# Side-chain changes in a nanobody modelled against a single-stranded DNA-binding protein

A tryptophan on a β-strand, grouped with a phenylalanine and two valines, marked the site addressed on the single-stranded DNA-binding protein from Thermotogaceae. The site also took in charged strand residues and a helical stretch bearing hydrophobic side chains. The binder was a nanobody (VHH) of 119 residues. Every structure, contact and binding outcome described here was computed, and none was measured.

Target sequence: MPYFNRVILVGRITRDPETRYTTSGRMVATFNLAVNRPPRPDAEEVTDFIRIVTFGKLAEFAKMYLKKGQLILVEGELRLQRWQARDGTTRTTAEIWARDIRFLERKSVSETVEPEFEEEEETEFAESESQIENSDEDIFDDFWRESENPDEPPF

Starting nanobody: QVKLQESGGGLVQPGGSLRLSCASSVPVSYANKMGWYRQAPGKQRELVAGIIFTGITKYADSVKGRFTISRDDAKNTVFLQMNSLTTEDTAVYYCNANFYDGPGERDYWGQGTQVTVSS

In silico complex, binder last:
């Protein structure tokens, strides 16, 4: 019964990781990764936003060291969650349960890192109509699914 | 195992108010999301109000402005304040929570509490 489930992504963190805990008290840290598709001559760039979930020691690492705008490599497993929306359609949410995270940029140890980093990120996103938005509604939709599963017998 | 216990339901006159409580055996701050659902006789269960771990909330259109969901981490409880009740709000109200556990995300449900709005 062979199986293999591994995803490798390179992208930028869209906001600082959010932390919480499993029912047993193990740390969970989550964030979204903006992953660009390869450029095509006749099309606008497309960016995919992919939810990354970390547990335990990796979650502690993510909480401590990961920040909005950093370029990282994530290796993990794909997990799919299916649910039904209010309109009766079946929706699928994908998560990557991370196993390893690596920084892909070396910051200068000089005093200019923060301004250069912020300016580059601001300029890059300010020029795009598909700029990442951090509104409350967007955050809510990232994390919310209605529990309308017909296999959930209340009674 | 996670246990959710609703309380605060009962009989109330139109225009009245009730406050539902959902106590959790696991810290509510650990939940990915929590919510209140309701099911009236002969109808499908519907989401009334939701709150995610960051504290951001959303409401069904039928209850906006009248109902408020809140989370009290110190009391380990999620509340639903229901104001300006009408007979259309009569239903069994269920607390829902979603947590990560060993195999993944899991939804947990309370047993429900009856809310009856009648004169």
């Amino acid at each position: 019964m062979p199986y293999f489930n591994r995803v490798i992504l390179v992208g930028r963190i869209t906001r600082d990781p959010e932390t919480r805990y499993t029912t047993s008290g193990r740390m969970v840290a989550t964030f979204n990764l903006a992953v660009n598709r390869p450029p095509r001559p006749d099309a606008e760039e497309v960016t995919d936003f992919i939810r990354i979930v970390t547990f335990g020691k990796l979650a502690e690492f993510a909480k401590m060291y990961l920040k909005k705008g950093q370029l990282i490599l994530v290796e993990g497993e794909l997990r799919l969650q299916r649910w039904q929306a209010r309109d009766g359609t079946t929706r699928t949410t994908a998560e990557i349960w991370a196993r390893d995270i690596r920084f892909l940029e070396r910051k200068s140890v000089s005093e200019t890192v923060e301004p250069e980093f912020e300016e580059e990120e601001e300029t890059e996103f300010a020029e795009s109509e598909s700029q990442i938005e951090n509104s409350d509604e967007d955050i809510f939709d990232d994390f919310w699914r209605e529990s309308e599963n017909p296999d959930e017998p209340p009674f | 195992q996670v246990k959710l216990q609703e309380s605060g339901g009962g009989l109330v006159q139109p225009g009245g108010s009730l406050r539902l409580s959902c106590a959790s055996s696991v810290p509510v701050s650990y939940a990915n999301k929590m919510g209140w659902y309701r099911q009236a006789p002969g109808k499908q269960r519907e989401l009334v109000a939701g709150i995610i771990f960051t504290g951001i909330t959303k409401y069904a259109d039928s209850v906006k402005g009248r109902f408020t969901i809140s989370r009290d981490d110190a009391k380990n409880t999620v509340f639903l304040q229901m104001n300006s009740l009408t007979t259309e709000d009569t239903a069994v109200y269920y607390c829902n929570a979603n947590f990560y556990d060993g195999p993944g995300e899991r939804d947990y449900w309370g047993q429900g509490t009856q809310v009856t709005v009648s004169s």

Residues were numbered sequentially along each chain, without an antibody numbering scheme. In the starting model, CDR1 lay against target R20, Y21 and T23, CDR2 covered the helical residues I139, F140 and F143, and CDR3 reached the target's strands around W97. A script chose the mutations, and each mutant was built on the running best and compared with it.

## D101M

D101 in CDR3, which only grazed target T23, was replaced by methionine. With D101M, the modelled complex seemed more loosely bound, and the starting design was retained. The mutant could not be placed reliably on the target. So slight an original contact did not explain the loss, although a hydrophobic side chain may have been unsuited to this part of the loop.

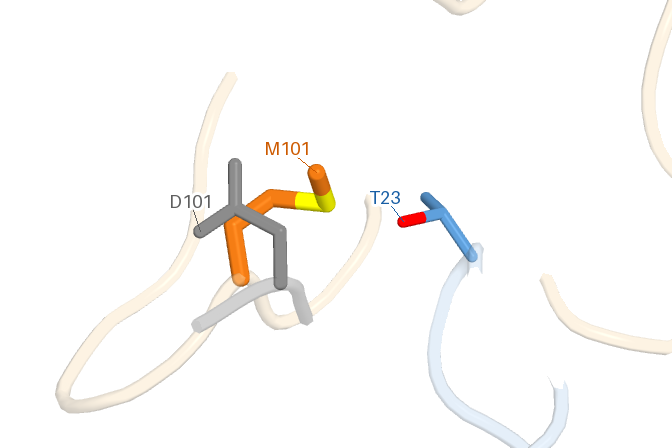
D101M near target T23, overlaid on the earlier design's pose, with the old side chain in gray, the new one in orange and the target residue in blue. Here and below, any dashes link polar atoms that lie close in one sampled model; the text follows the consensus of the predictions, so the two can differ.

## N32T

N32 in CDR1, which lay against target R20 and hydrogen-bonded to it, became threonine. The predicted consequence was preserved binding, and the mutation was not adopted. Threonine kept both interactions and also reached target F143, while binder F53 gained contact with target T19. Either small polar residue appeared able to partner the arginine.

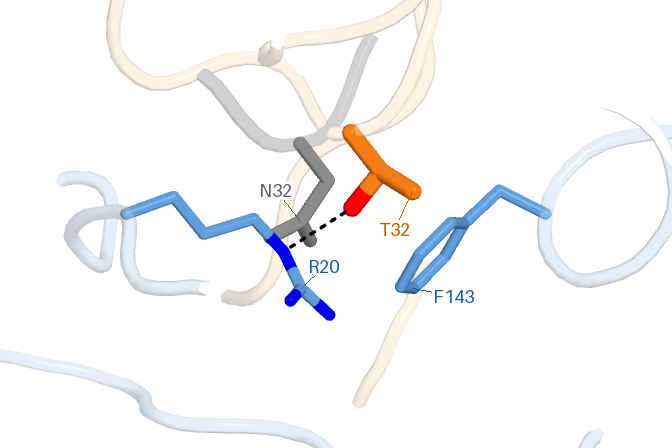
N32T with target R20 and F143.

## G50L, F53L and I56N

Three CDR2 residues changed together. G50 had been in marginal contact with target F140 and W144, F53 had rested on target E18, R20 and F143, and I56 had covered target D136, I139 and F140. In this mutant, predicted target binding was diminished, and the starting design stood. No dependable pose emerged. Crowding at position 50, loss of the aromatic ring and a polar amide facing the hydrophobic helix were all plausible causes, but they could not be separated.

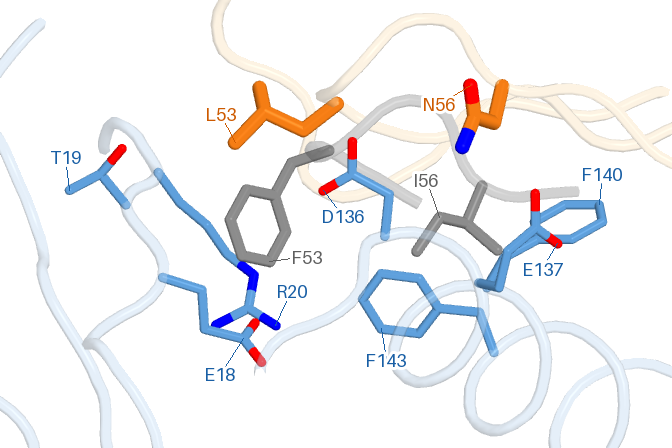
F53L and I56N with target E18, R20, D136, F140 and F143.

## Y100W

Tryptophan replaced Y100 in CDR3. The tyrosine had nestled among target T22, V28, V53, F55 and W97, with hydrogen bonds to R51 and E95 and a backbone hydrogen bond to T23. The mutant was predicted to bind on par with the running best and was not carried forward.

The indole kept the packing and the backbone bond persisted, but the bonds to target R51 and E95 were lost. Salt bridges appeared from binder K64 to target E137 and from binder E105 to target R51. Either aromatic packing mattered more than the lost hydrogen bonds, or these new pairs compensated.

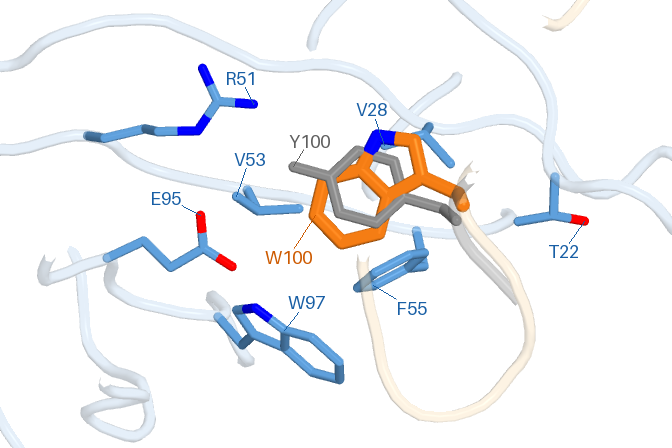
Y100W with target T22, V28, R51, V53, F55, E95 and W97.

## P103D

P103 in CDR3, which brushed target R79 and W97, became aspartate. With P103D, the modelled complex seemed more tightly bound, and this mutant became the running best. The aspartate met the same two residues just as lightly, while binder Y37 lost its hydrogen bond to the target S147 backbone and binder Y100 lost its packing against target W97. These contacts did not account for the gain. Attraction toward the arginine or a less constrained loop may have contributed.

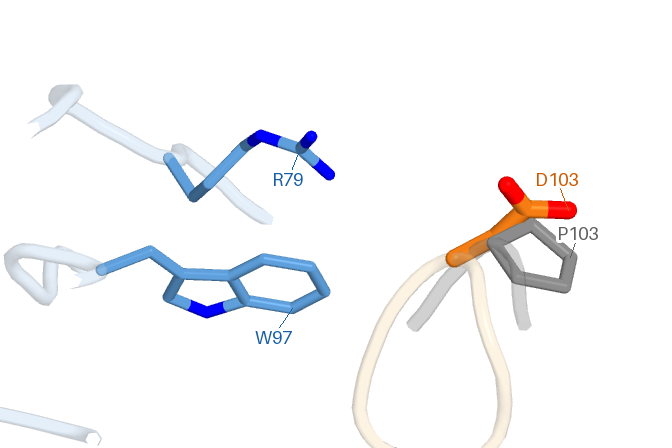
P103D with target R79 and W97.

## E105K

This mutation reversed the charge of CDR3 residue E105, which had formed a salt bridge with target R145 but lay near the like-charged target E95. The computed result was preserved binding, so the running best was unchanged. Lysine paired with E95 instead of R145, suggesting that exchanging one salt bridge for another brought little net benefit.

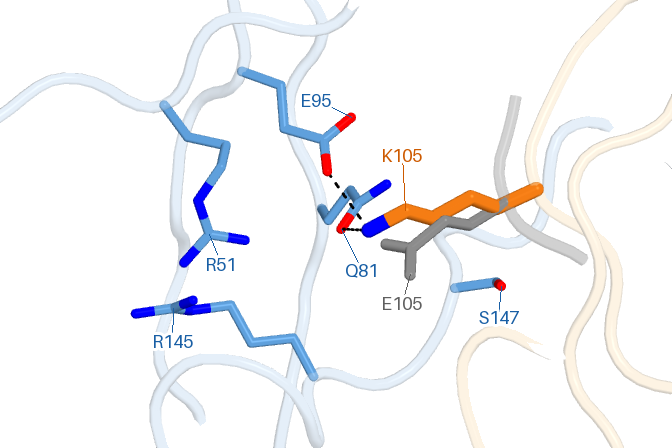
E105K with target R51, Q81, E95, R145 and S147.

## Y100G

Glycine removed the side chain of Y100, which in the running best contacted target T22, V28, V53 and F55 and hydrogen-bonded to R51 and E95. For this mutant, predicted target binding was greatly diminished, and tyrosine was kept. The model gave no reliable placement. Glycine presumably left the hydrophobic patch uncovered and may also have made CDR3 more mobile.

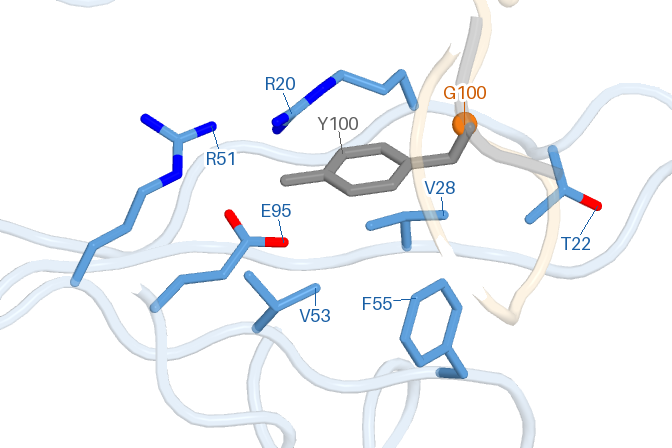
Y100G overlaid on the earlier design's pose, with target T22, V28, R51, V53, F55 and E95.

## R106V

R106 in CDR3, which had no persistent contact with the target, became valine. Binding was expected to match that of the running best, and the mutation was set aside. Valine found no lasting partner either, consistent with a side chain that contributed little to the interface.

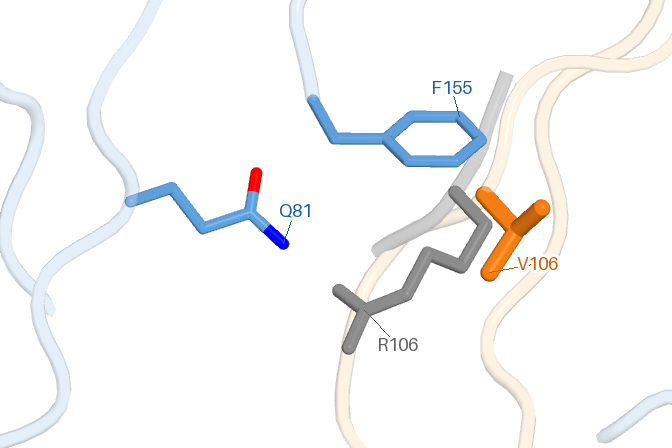
R106V with target Q81 and F155.

## Y30H

Y30 in CDR1, which leaned on target Y21, was changed to histidine. With Y30H, the predicted complex appeared more loosely bound, and the tyrosine stayed. The mutant's position on the target was uncertain. A smaller, more polar ring probably made a poorer partner for the target's tyrosine.

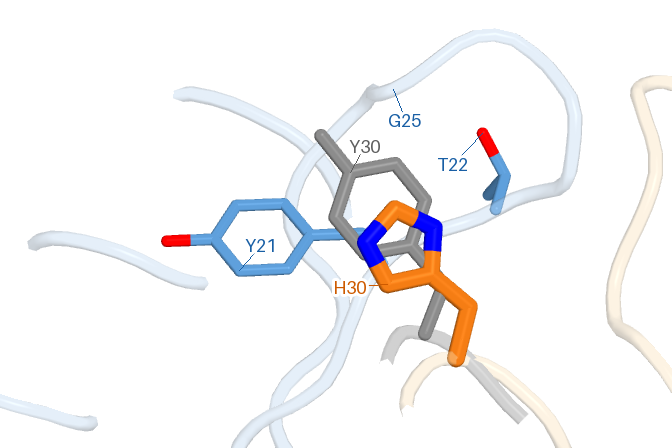
Y30H with target Y21, T22 and G25.

## K58Y

Tyrosine replaced K58 in CDR2, which had lain along target F140 and formed a salt bridge with D141. The predicted consequence was unchanged binding, and lysine was retained. The ring contacted target F140 and R86, so added packing may have offset the missing salt bridge.

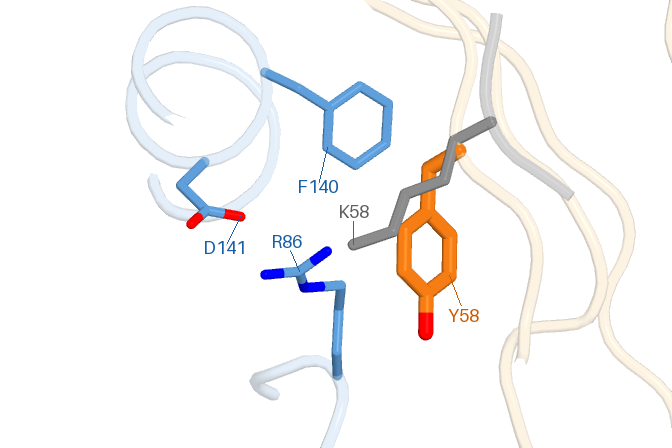
K58Y with target R86, F140 and D141.

## Y30R, D103P and G104T

This mutant combined arginine in CDR1 with a restored proline and a new threonine in CDR3. Y30 had rested on target Y21, whereas D103 had only skimmed target R79 and W97, and G104 target Q81 and W97. Its computed target binding was sharply diminished, and all three mutations were dropped. No trustworthy pose was obtained. Earlier single mutants suggested costs from both losing Y30 and restoring proline, but the share of G104T was unknown.

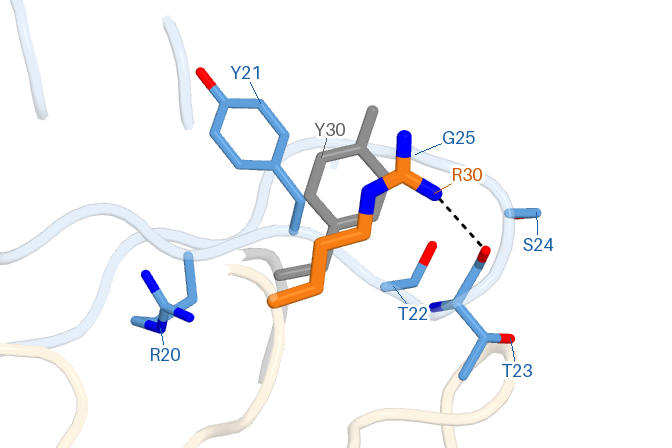
Y30R with target residues R20 through G25.

## E105V

E105 in CDR3, still paired with target R145 and close to target E95, became valine. The mutant was predicted to bind more tightly than the running best and replaced it.

Valine sat against target Q81 and hydrogen-bonded to it through the binder backbone. Binder Y100 gained packing against target E95 and W97, and the backbone of binder D103 bonded to target R79. Relief of charge repulsion seemed an incomplete explanation, because lysine had also removed it. A compact, uncharged side chain may have let the loop settle closer to the strands.

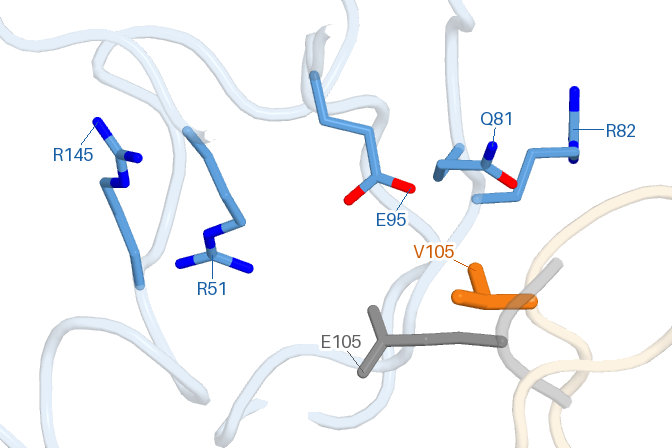
E105V with target R51, Q81, R82, E95 and R145.

## D101S

Serine replaced D101, which made only glancing contact with target T22 and T23. With D101S, the modelled complex seemed just as tightly bound, and aspartate was kept. Serine lightly touched target T23 and W97, and the bond from binder D103 to target R79 disappeared. Taken with the methionine mutant, this suggested that polarity mattered more than charge here.

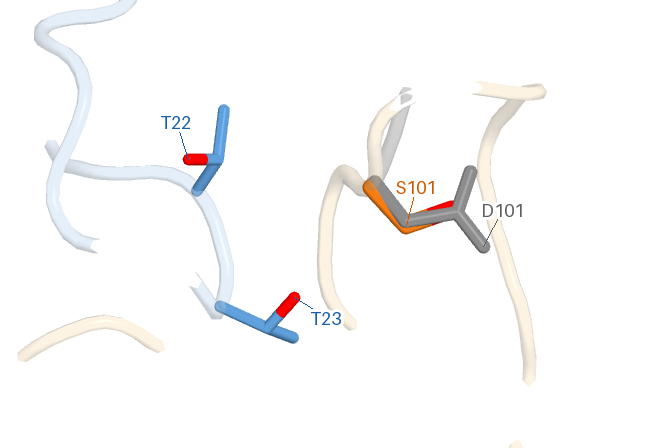
D101S with target T22 and T23.

## I56D, G102M and V105T

One CDR2 mutation accompanied two in CDR3. I56 had covered target D136, I139 and F140, G102 had grazed target W97, and V105 had engaged target Q81. The computed consequence was preserved binding, and none of the mutations was adopted.

The nanobody shifted on the target. D56 had no stable contact, M102 remained marginal to target W97, and T105 kept the backbone bond to target Q81 while meeting F155. Binder Y37, L47 and I52 lost packing against target W144, R86 and I139, respectively. The altered pose may have balanced these losses, so no single mutation could be judged neutral.

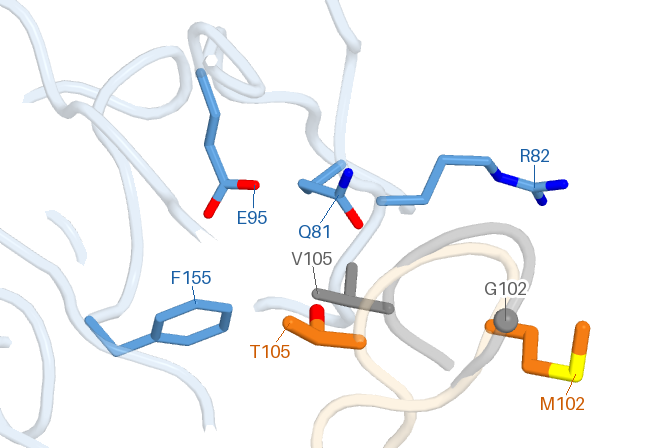
V105T and G102M with target Q81, R82, E95 and F155.

## K58N, F99W and D101E

K58 in CDR2 changed together with F99 and D101 in CDR3. The lysine had contacted target F140, bridged to D141 and pressed against the like-charged R86. F99 had rested on target T23, and D101 had brushed T22 and T23. In this mutant, predicted target binding was enhanced, and all three mutations entered the running best.

N58 kept only the contact with target F140, while W99 and E101 both lay against target T23. Binder V26 and K33 gained packing against target T23 and F143, respectively. Packing was lost between binder Y37 and target W144 and between binder Y100 and target T22, as was the bond from binder D103 to target R79. Less repulsion near R86 and fuller enclosure of T23 were possible reasons, although neither was tested alone.

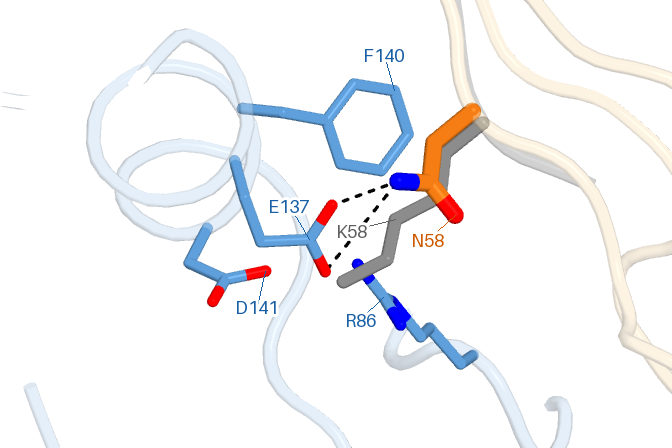
K58N with target R86, E137, F140 and D141.

## S29Q, Y30L and G50I

Two CDR1 mutations were combined with one in CDR2. S29 had skimmed target R20, Y30 had lain on target Y21, and G50 had just reached target F140 and W144. The mutant was predicted to bind far more loosely than the running best and was discarded. Its pose was unresolved. Loss of the ring at position 30 and added bulk at position 50 were both candidate causes, and an effect of S29Q could not be excluded.

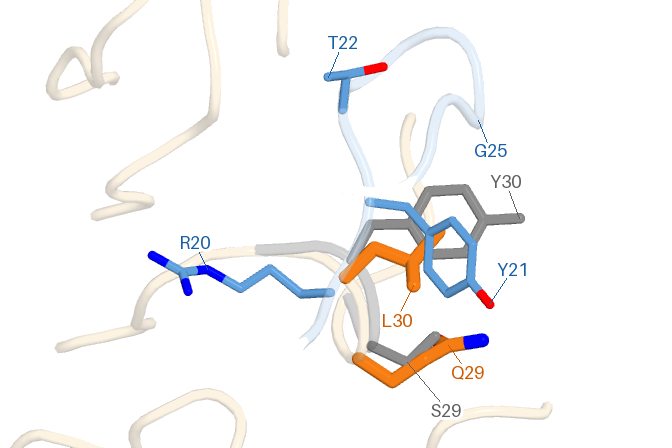
Y30L and S29Q overlaid on the earlier design's pose, with target R20, Y21, T22 and G25.

## Y100H

Histidine replaced Y100, which by then contacted target V28, V53, F55, E95 and W97 and hydrogen-bonded to E95 and the T23 backbone. With Y100H, the modelled complex seemed much more loosely bound, and tyrosine was retained. No reliable contacts could be assigned. Since tryptophan had been tolerated and glycine had not, the patch appeared to need a larger, more hydrophobic ring than imidazole.

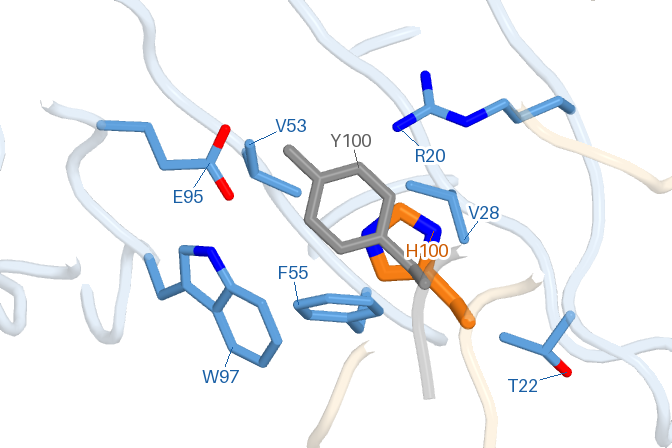
Y100H with target V28, V53, F55, E95 and W97.

## Y30L, G104F and D107R

Leucine in CDR1 was combined with two larger residues in CDR3. Y30 had contacted target Y21, G104 had lightly touched target Q81 and W97, and D107 had lain against target Q84 and hydrogen-bonded to its backbone. The predicted consequence was greatly weakened binding, and the running best stood. The model settled on no convincing arrangement. The missing tyrosine, crowding at the former glycine and disruption of the Q84 contact could each have contributed.

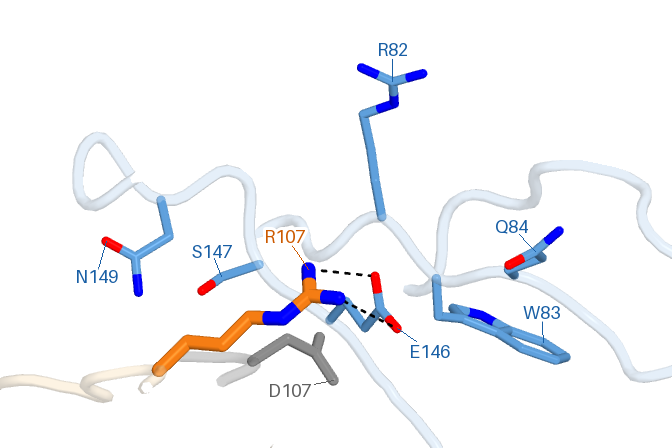
D107R with target R82, W83, Q84, E146, S147 and N149.

## The resulting design

The best design overall carried K58N, F99W, D101E, P103D and E105V. It was predicted to bind far better than the starting nanobody, and its interface was modelled with confidence.

Final nanobody: QVKLQESGGGLVQPGGSLRLSCASSVPVSYANKMGWYRQAPGKQRELVAGIIFTGITNYADSVKGRFTISRDDAKNTVFLQMNSLTTEDTAVYYCNANWYEGDGVRDYWGQGTQVTVSS

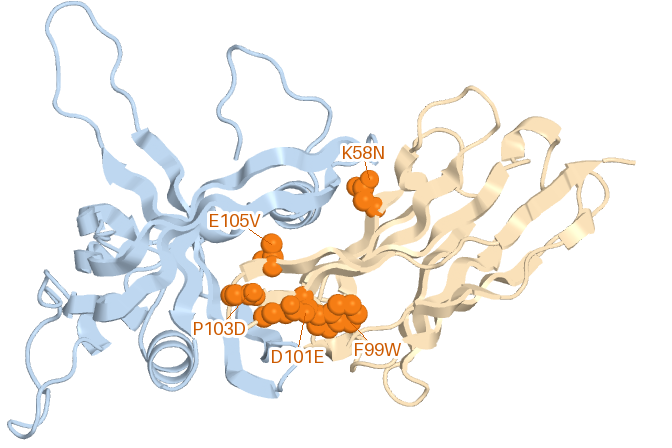
The whole final complex, with the target in pale blue, the binder in pale orange and the side chains that differ from the start as orange spheres.

## What the predictions favored

The predictions pointed to two aromatic anchors on the binder. Position 100 called for a large ring, tyrosine or tryptophan, over target V28, V53, F55 and W97, and position 30 favored tyrosine against target Y21. Binder I52, F53 and I56 covered the hydrophobic face formed by target I139, F140 and F143, although their individual contributions were not isolated. Binder K33, Y37, L47, D107 and W109 extended the final interface across target W83 to G88 and W144.

Around these anchors, the models favored a small polar residue at binder position 32 beside target R20, aspartate over proline at 103, and valine over glutamate or lysine at 105 beside target Q81. Position 101 accepted polar or acidic residues, while 58 and 106 tolerated the loss of positive charge. N58, W99 and E101 were supported as an improvement only as a set.

The predictions argued against glycine or histidine at binder position 100, replacement of Y30, and methionine at 101. Larger side chains at binder G50 and G104 also warranted caution, although they were seen only alongside other mutations.